The target is a DUF4376 domain-containing protein from an unclassified Methylobacterium.

Target sequence: MAYAYEAHLAAEAGGTTWDGWAVAVNERALTRTLSEVTATLLDARKDSDPWTFADGVDRPLTNDRLKVLSLQIRRHIGVCLAVYNQVAAGIGAGAITTAEVDGAFADVDAIVLKAAS

Starting minibinder sequence: NSLSIASAASEYKALLLIIFSILRDIAVRRIKDKDKLNKMKKKLDKWKAKVKDFLEKVEKGEIKESKEDVKKVFSDFQEKSLDEIDEAIKN

The two are predicted to dock like this:
Amino acid sequence: MAYAYEAHLAAEAGGTTWDGWAVAVNERALTRTLSEVTATLLDARKDSDPWTFADGVDRPLTNDRLKVLSLQIRRHIGVCLAVYNQVAAGIGAGAITTAEVDGAFADVDAIVLKAAS
Amino acid sequence: NSLSIASAASEYKALLLIIFSILRDIAVRRIKDKDKLNKMKKKLDKWKAKVKDFLEKVEKGEIKESKEDVKKVFSDFQEKSLDEIDEAIKN
């Protein structure tokens, strides 16, 4: 259980890819995403406002594109949780090794990419 | 040049799902006690459902709300959720 929980957090924090750019999904990035999505709702964010990608580069990100990026972040979070739930159920049944946990979380990026199409 | 709140409702619903997913993930990261985490997850689900029901009523024209009213509902949901998460980790 503890191994699977830590693997879940690591896979989530490892980030996702959107439009060819690496996107962080750590706690700081999640807090920023929450703030920027809320600012979009409040009409306080401009299309010229930047977003810092995982490579440390600030790029302009329009409000419409922020919404699309935020959906990718949401999909990544959801897929990581779904994999964790499957793995946790398997550990409860005594059926899953740590190697199988690692293998399950290695599939996250592919699952997210399919859901985005 | 003003768009109907009803016509924007699907966009607000999509933003609700994003905000909920982030808040739930913050709760999972911060709350270590399993019982407190489960209670928090249930609270987040309940509040999300209330906001969703509000948005559906706006979409159907069953209630008339300004953009400011919708913004307040989202702001209140976010603040309440973050405050409750903070309270859950103090004990």

All structures and binding effects described here are predicted by computation rather than measured in the laboratory.

## Variant 1: L17G+L23Y+D25E

In the binder's first helix, L17 rests against target R74 and L23 against target L34. Binder D25 touches target L30 and I77, close to the like-charged E12. Predicted affinity is lower with these mutations, so the starting design remains the current lead. The variant cannot be placed reliably on the target, leaving its contacts and the responsible mutation unknown.

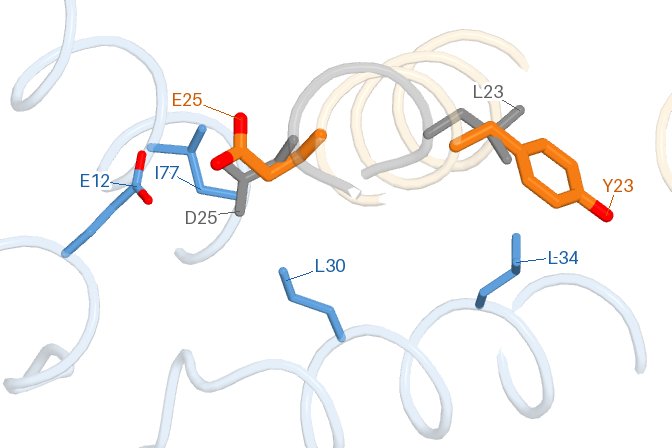
Binder mutations D25E and L23Y are shown with old side chains in gray, new ones in orange, and target E12, L30, L34 and I77 in blue. Each close-up shows one of several predicted models, with close polar atoms joined by dashes; the text counts only contacts that most of the models share.

## Variant 2: I18D+Q78E+L82V

Binder I18 lies against target S70 and L71. On the binder's third helix, Q78 and L82 both touch target L34, and Q78 hydrogen-bonds to target T38. This variant is expected to be a weaker binder and is set aside. Its position on the target is uncertain, though putting a charge beside a leucine is one plausible cost.

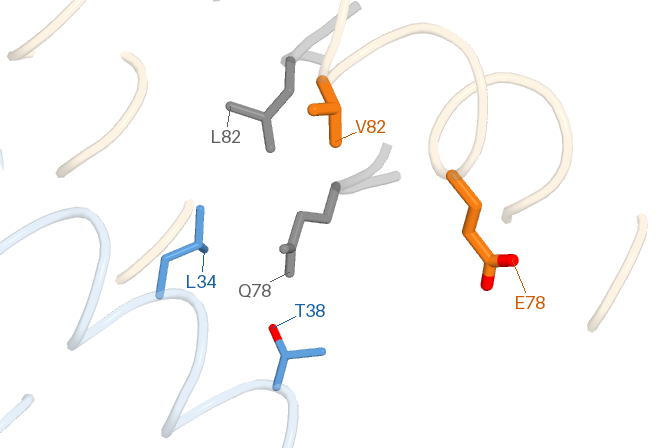
Q78E and L82V are overlaid on the earlier design's pose, beside target L34 and T38.

## Variant 3: V28I+K71E+L82I

Binder V28 grazes target Y5, and binder L82 meets target L34. K71, on the third helix, lies along target L41 and L42 and forms a salt bridge with target D43. The combination has lower predicted affinity and is dropped. No dependable complex emerges. Glutamate might repel target D43, but that mutation is not tested alone.

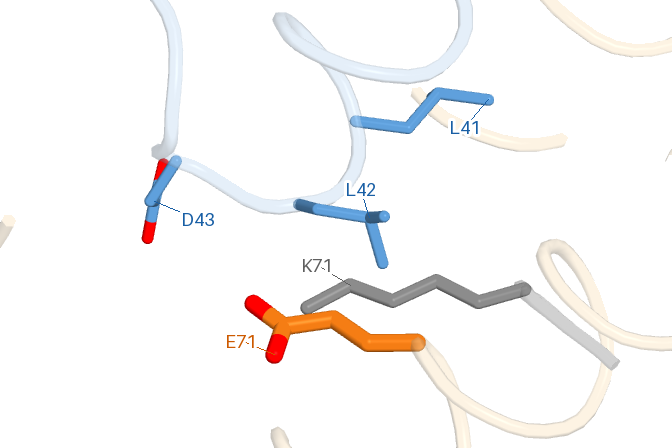
K71E is shown with target L41, L42 and D43.

## Variant 4: E11L+S21E+K71I

Binder E11 and K71 form salt bridges with target K67 and D43, respectively, while binder S21 hydrogen-bonds to target R74. A weaker binder is predicted, and the current lead stands. The new contacts are unresolved. Neither leucine nor isoleucine can form a salt bridge, which may contribute.

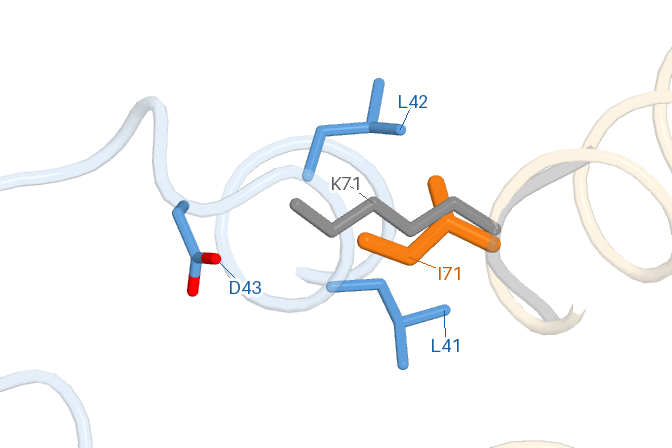
K71I is superimposed on the earlier design's pose, near target L41, L42 and D43.

## Variant 5: I19Q

I19, in the binder's first helix, sits against target L34 and V37. Glutamine here lowers predicted affinity and is not kept. Although the model gives no trustworthy placement, the single mutation suggests a reason: a polar amide gives up favorable contacts with water when buried, and these two hydrocarbon side chains offer no hydrogen bonds in return.

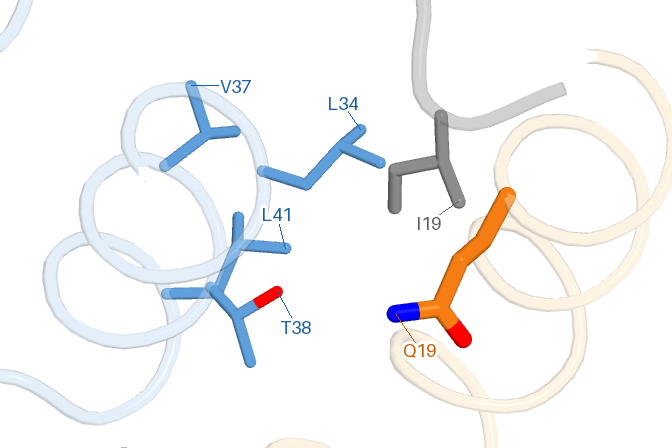
I19Q appears among target L34, V37, T38 and L41.

## Variant 6: L15M+R30L+K32L

Binder L15 touches target L41, and binder R30 pairs with target E27. K32, in a binder loop, has no lasting contact. The variant is expected to bind more weakly than the current lead and is discarded. Losing the salt bridge to E27 is a possible cause, but the binding geometry is too uncertain to tell.

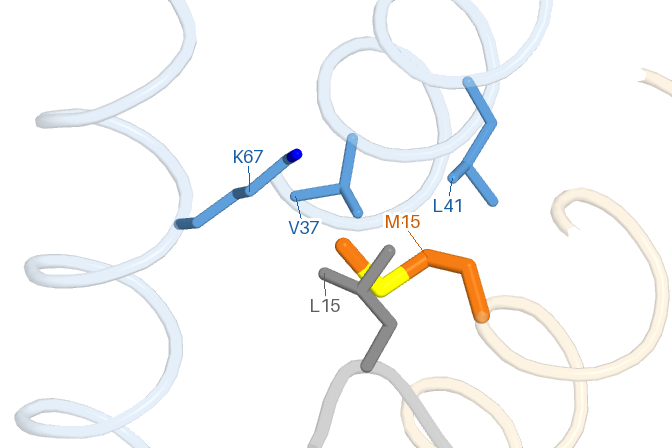
L15M is drawn with target V37, L41 and K67.

## Variant 7: R24M+K71V+Q78M

Binder R24 only brushes target L81. Binder K71 contacts target L41, L42 and D43, and binder Q78 contacts target L34 and T38. Predicted affinity is lower, leaving the starting design in place. There is no reliable structure to interpret. Every variant that replaces K71 has fared worse, hinting that its salt bridge matters, although each carries other mutations.

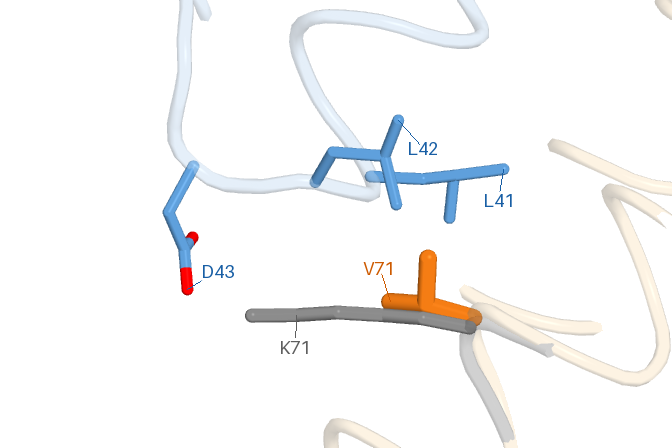
K71V is laid onto the earlier design's pose, next to target L41, L42 and D43.

## Variant 8: S21G

S21, in the binder's first helix, presses against target R74 and hydrogen-bonds to it. The glycine variant is expected to be a stronger binder and becomes the current lead.

G21 hydrogen-bonds to R74 through its backbone. That arginine loses its contact with binder L17 but gains one with binder I22, along with a salt bridge to binder D25, which no longer sits close to target E12. Binder I18 trades target S70 for K67. Glycine usually destabilizes a helix, but here removing the side chain probably lets R74 settle among better partners.

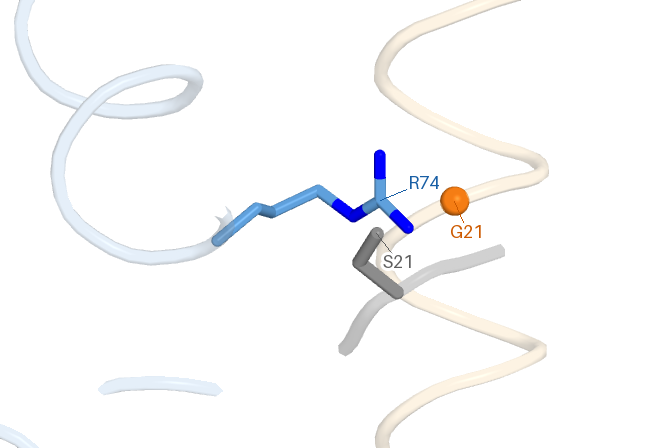
S21G is shown beside target R74.

## Variant 9: Q78K

Binder Q78 lies against target L34 and T38, with a hydrogen bond to the threonine. Predicted affinity is essentially unchanged, and the current lead is retained. Lysine touches both residues without the hydrogen bond, suggesting that the bond is dispensable when a long side chain covers the same surface.

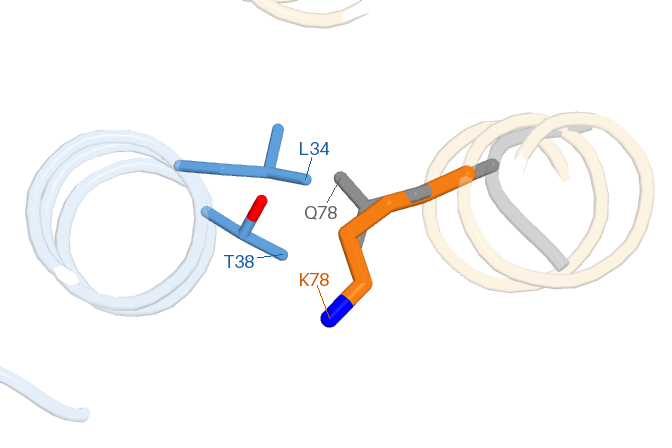
Q78K is shown with target L34 and T38.

## Variant 10: I22L+S75K+Q78K

Binder I22 contacts target L30, T33, L34 and R74. On the third helix, S75 has no persistent partner, while Q78 meets target L34 and T38. Predicted affinity is higher, and all three mutations are carried forward.

L22 keeps target T33, L34 and R74 but leaves L30. K75 makes no stable contact, and K78 still touches L34 and T38. Since Q78K alone is neutral, the gain may involve the other two mutations, but the contacts do not explain it.

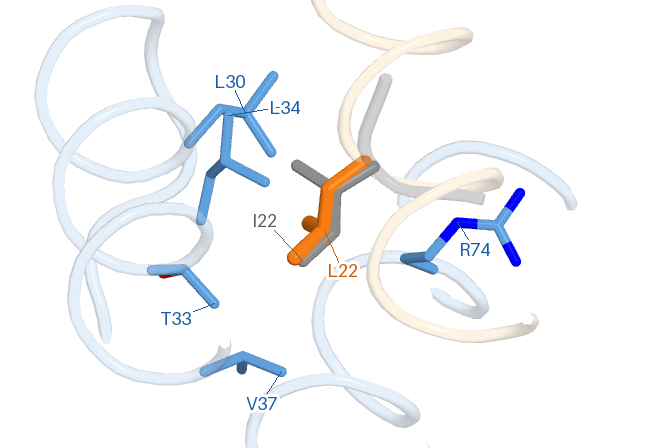
I22L is drawn among target L30, T33, L34, V37 and R74.

## Variant 11: I19V+G21I+D25K

Binder I19 touches target L34 and V37. Binder G21 and D25 hold target R74 by a backbone hydrogen bond and a salt bridge, and D25 also meets target I77. The result is expected to be a much weaker binder, so the current lead stays.

V19 no longer reaches V37. I21 lies against R74, which loses both polar interactions and its contact with binder L22, while K25 pairs with target E12 instead. Disruption around R74 probably outweighs the new salt bridge, though the three effects cannot be separated.

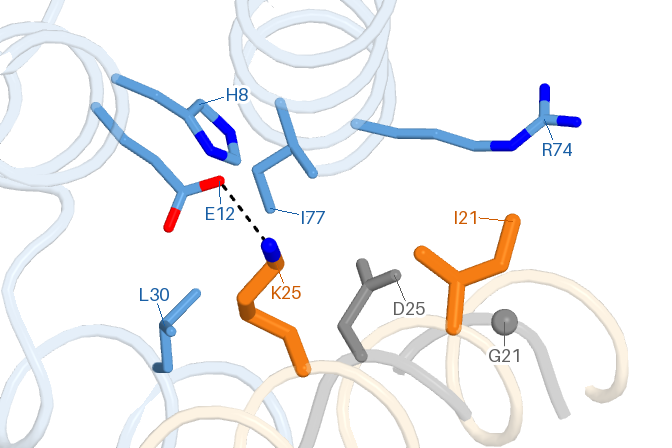
D25K and G21I appear with target H8, E12, L30, R74 and I77.

## Variant 12: I26K

I26, in the binder's first helix, rests on target L30 and L34. Lysine leaves predicted affinity about the same and is not adopted. K26 forms a salt bridge with target E27 and a hydrogen bond with target T31, and binder R29 also gains a salt bridge to E27. These polar interactions appear to compensate for the lost hydrophobic contact.

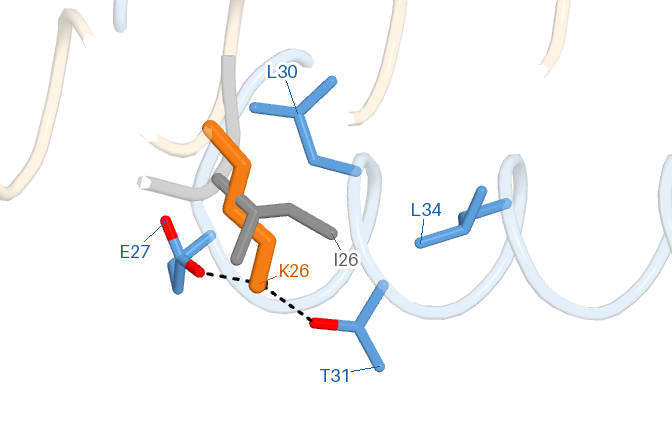
I26K is shown near target E27, L30, T31 and L34.

## Variant 13: L15M+G21H+L22M

Binder L15 touches target L41 and K67, the backbone of binder G21 bonds to target R74, and binder L22 meets target T33, L34 and R74. Predicted affinity is far lower, and none of the mutations is kept.

M15 adds target V37, H21 touches and hydrogen-bonds to R74, and M22 exchanges R74 for target S70. As in variant 11, a bulky residue at position 21 coincides with position 22 losing R74. Crowding of the arginine is a reasonable inference, though neither variant isolates it.

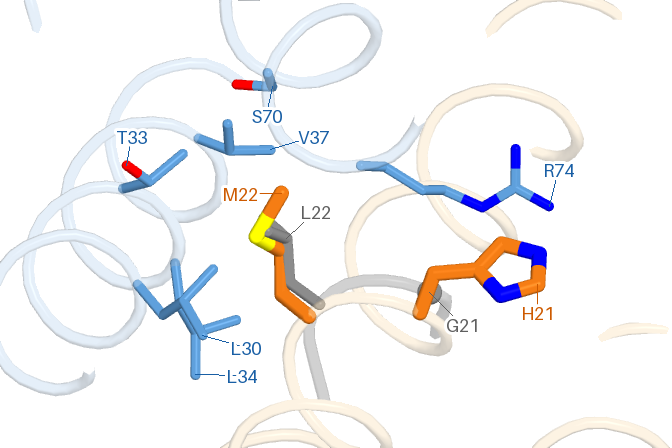
L22M and G21H are drawn with target L30, T33, L34, V37, S70 and R74.

## Variant 14: E11R

E11, early in the binder's first helix, forms a salt bridge with target K67. Reversing its charge gives comparable predicted affinity, and the current lead is unchanged. R11 loses the bridge and only skims target D43. The original pair probably contributes little, as is common when water competes for charged groups.

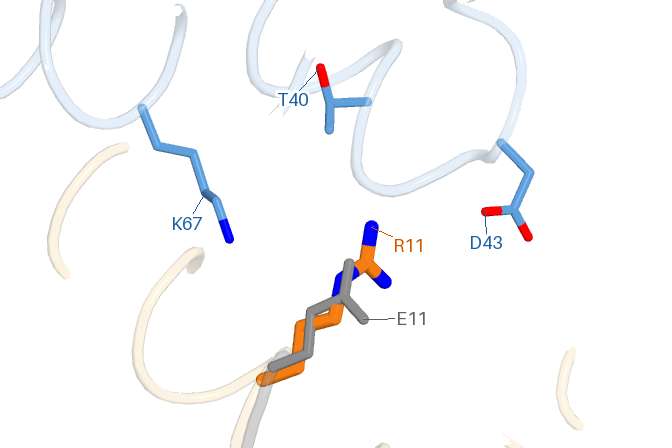
E11R appears beside target T40, D43 and K67.

## Variant 15: L15Y+I18L+I19M

Binder L15 contacts target L41 and K67, binder I18 contacts target V37, K67 and L71, and binder I19 contacts target L34 and V37. Together the mutations are expected to make a stronger binder, which becomes the current lead.

Y15 keeps both partners and adds target V37. L18 retains V37 and L71, giving up K67 for target S70 and R74, while M19 spans target L34 and T38. The three side chains may fit this largely hydrophobic surface better as a group, and none can be credited alone.

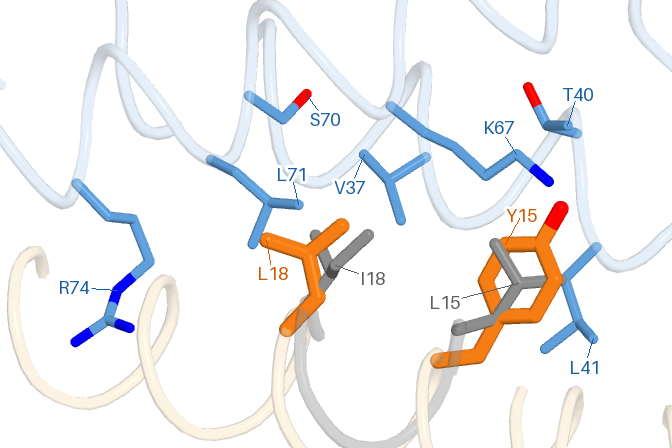
I18L and L15Y are shown with target V37, T40, L41, K67, S70, L71 and R74.

## Variant 16: I26T

In the current lead, I26 lies against target L30, T31 and L34. With threonine, predicted affinity is much lower, so isoleucine stays. T26 makes only glancing contact with L30, and binder M19 loses L34. Lysine is tolerated here in an earlier lead, so polarity alone is an unlikely cause. Threonine seems too short either to cover the leucines or to reach compensating polar partners.

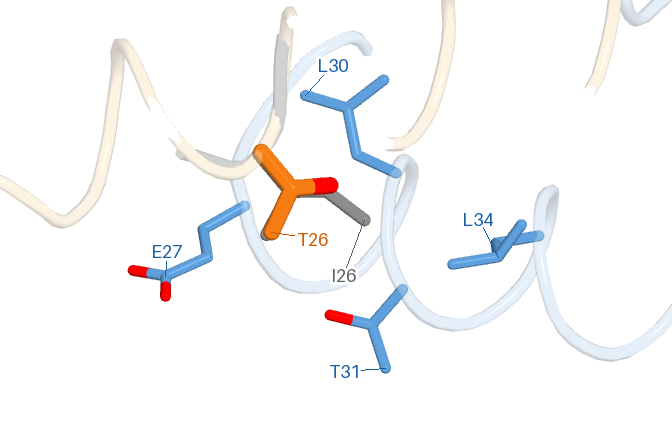
I26T is drawn beside target E27, L30, T31 and L34.

## The final design and what the target favors

The best design is variant 15, which carries L15Y+I18L+I19M+S21G+I22L+S75K+Q78K. It is expected to be a much stronger binder than the starting design, and its interface is modelled with confidence.

Final sequence: NSLSIASAASEYKAYLLLMFGLLRDIAVRRIKDKDKLNKMKKKLDKWKAKVKDFLEKVEKGEIKESKEDVKKVFKDFKEKSLDEIDEAIKN

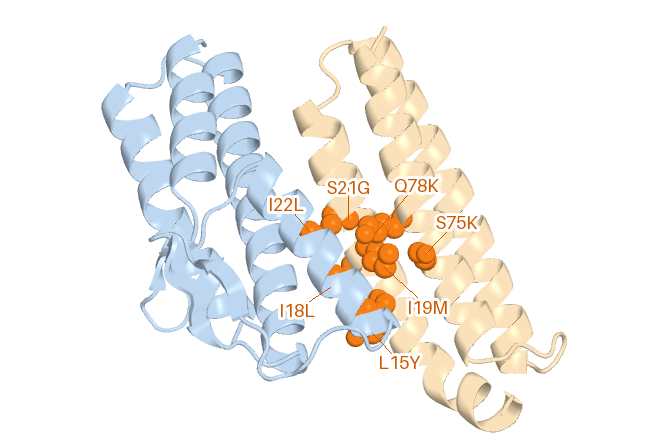
The final complex is shown with the target in pale blue, the binder in pale orange and the mutated side chains as orange spheres.

The predictions favor a binder helix that lays a hydrophobic face along target L30, L34, V37, L41 and L71. Binder Y15, L18, M19, L22, L23 and I26 supply most of this face, supported by Y12 and by F74, K78 and L82 on the third helix. Position 19 suits a sizeable nonpolar residue, and position 26 needs either hydrophobic bulk or the reach to find polar partners.

Around target R74, the favored arrangement is glycine at binder position 21, with L22 touching the arginine and D25 pairing with its charge. Positive residues at binder positions 29, 30 and 71 complement target E12, E27 and D43, although their individual contributions are untested. The salt bridge from binder position 11 and the hydrogen bond from position 78 appear dispensable.

The predictions argue most directly against glutamine at binder position 19 and threonine at 26. Combined mutations also suggest avoiding bulk at 21, a charge at 18, charge reversal at 25 and loss of the lysine at 71.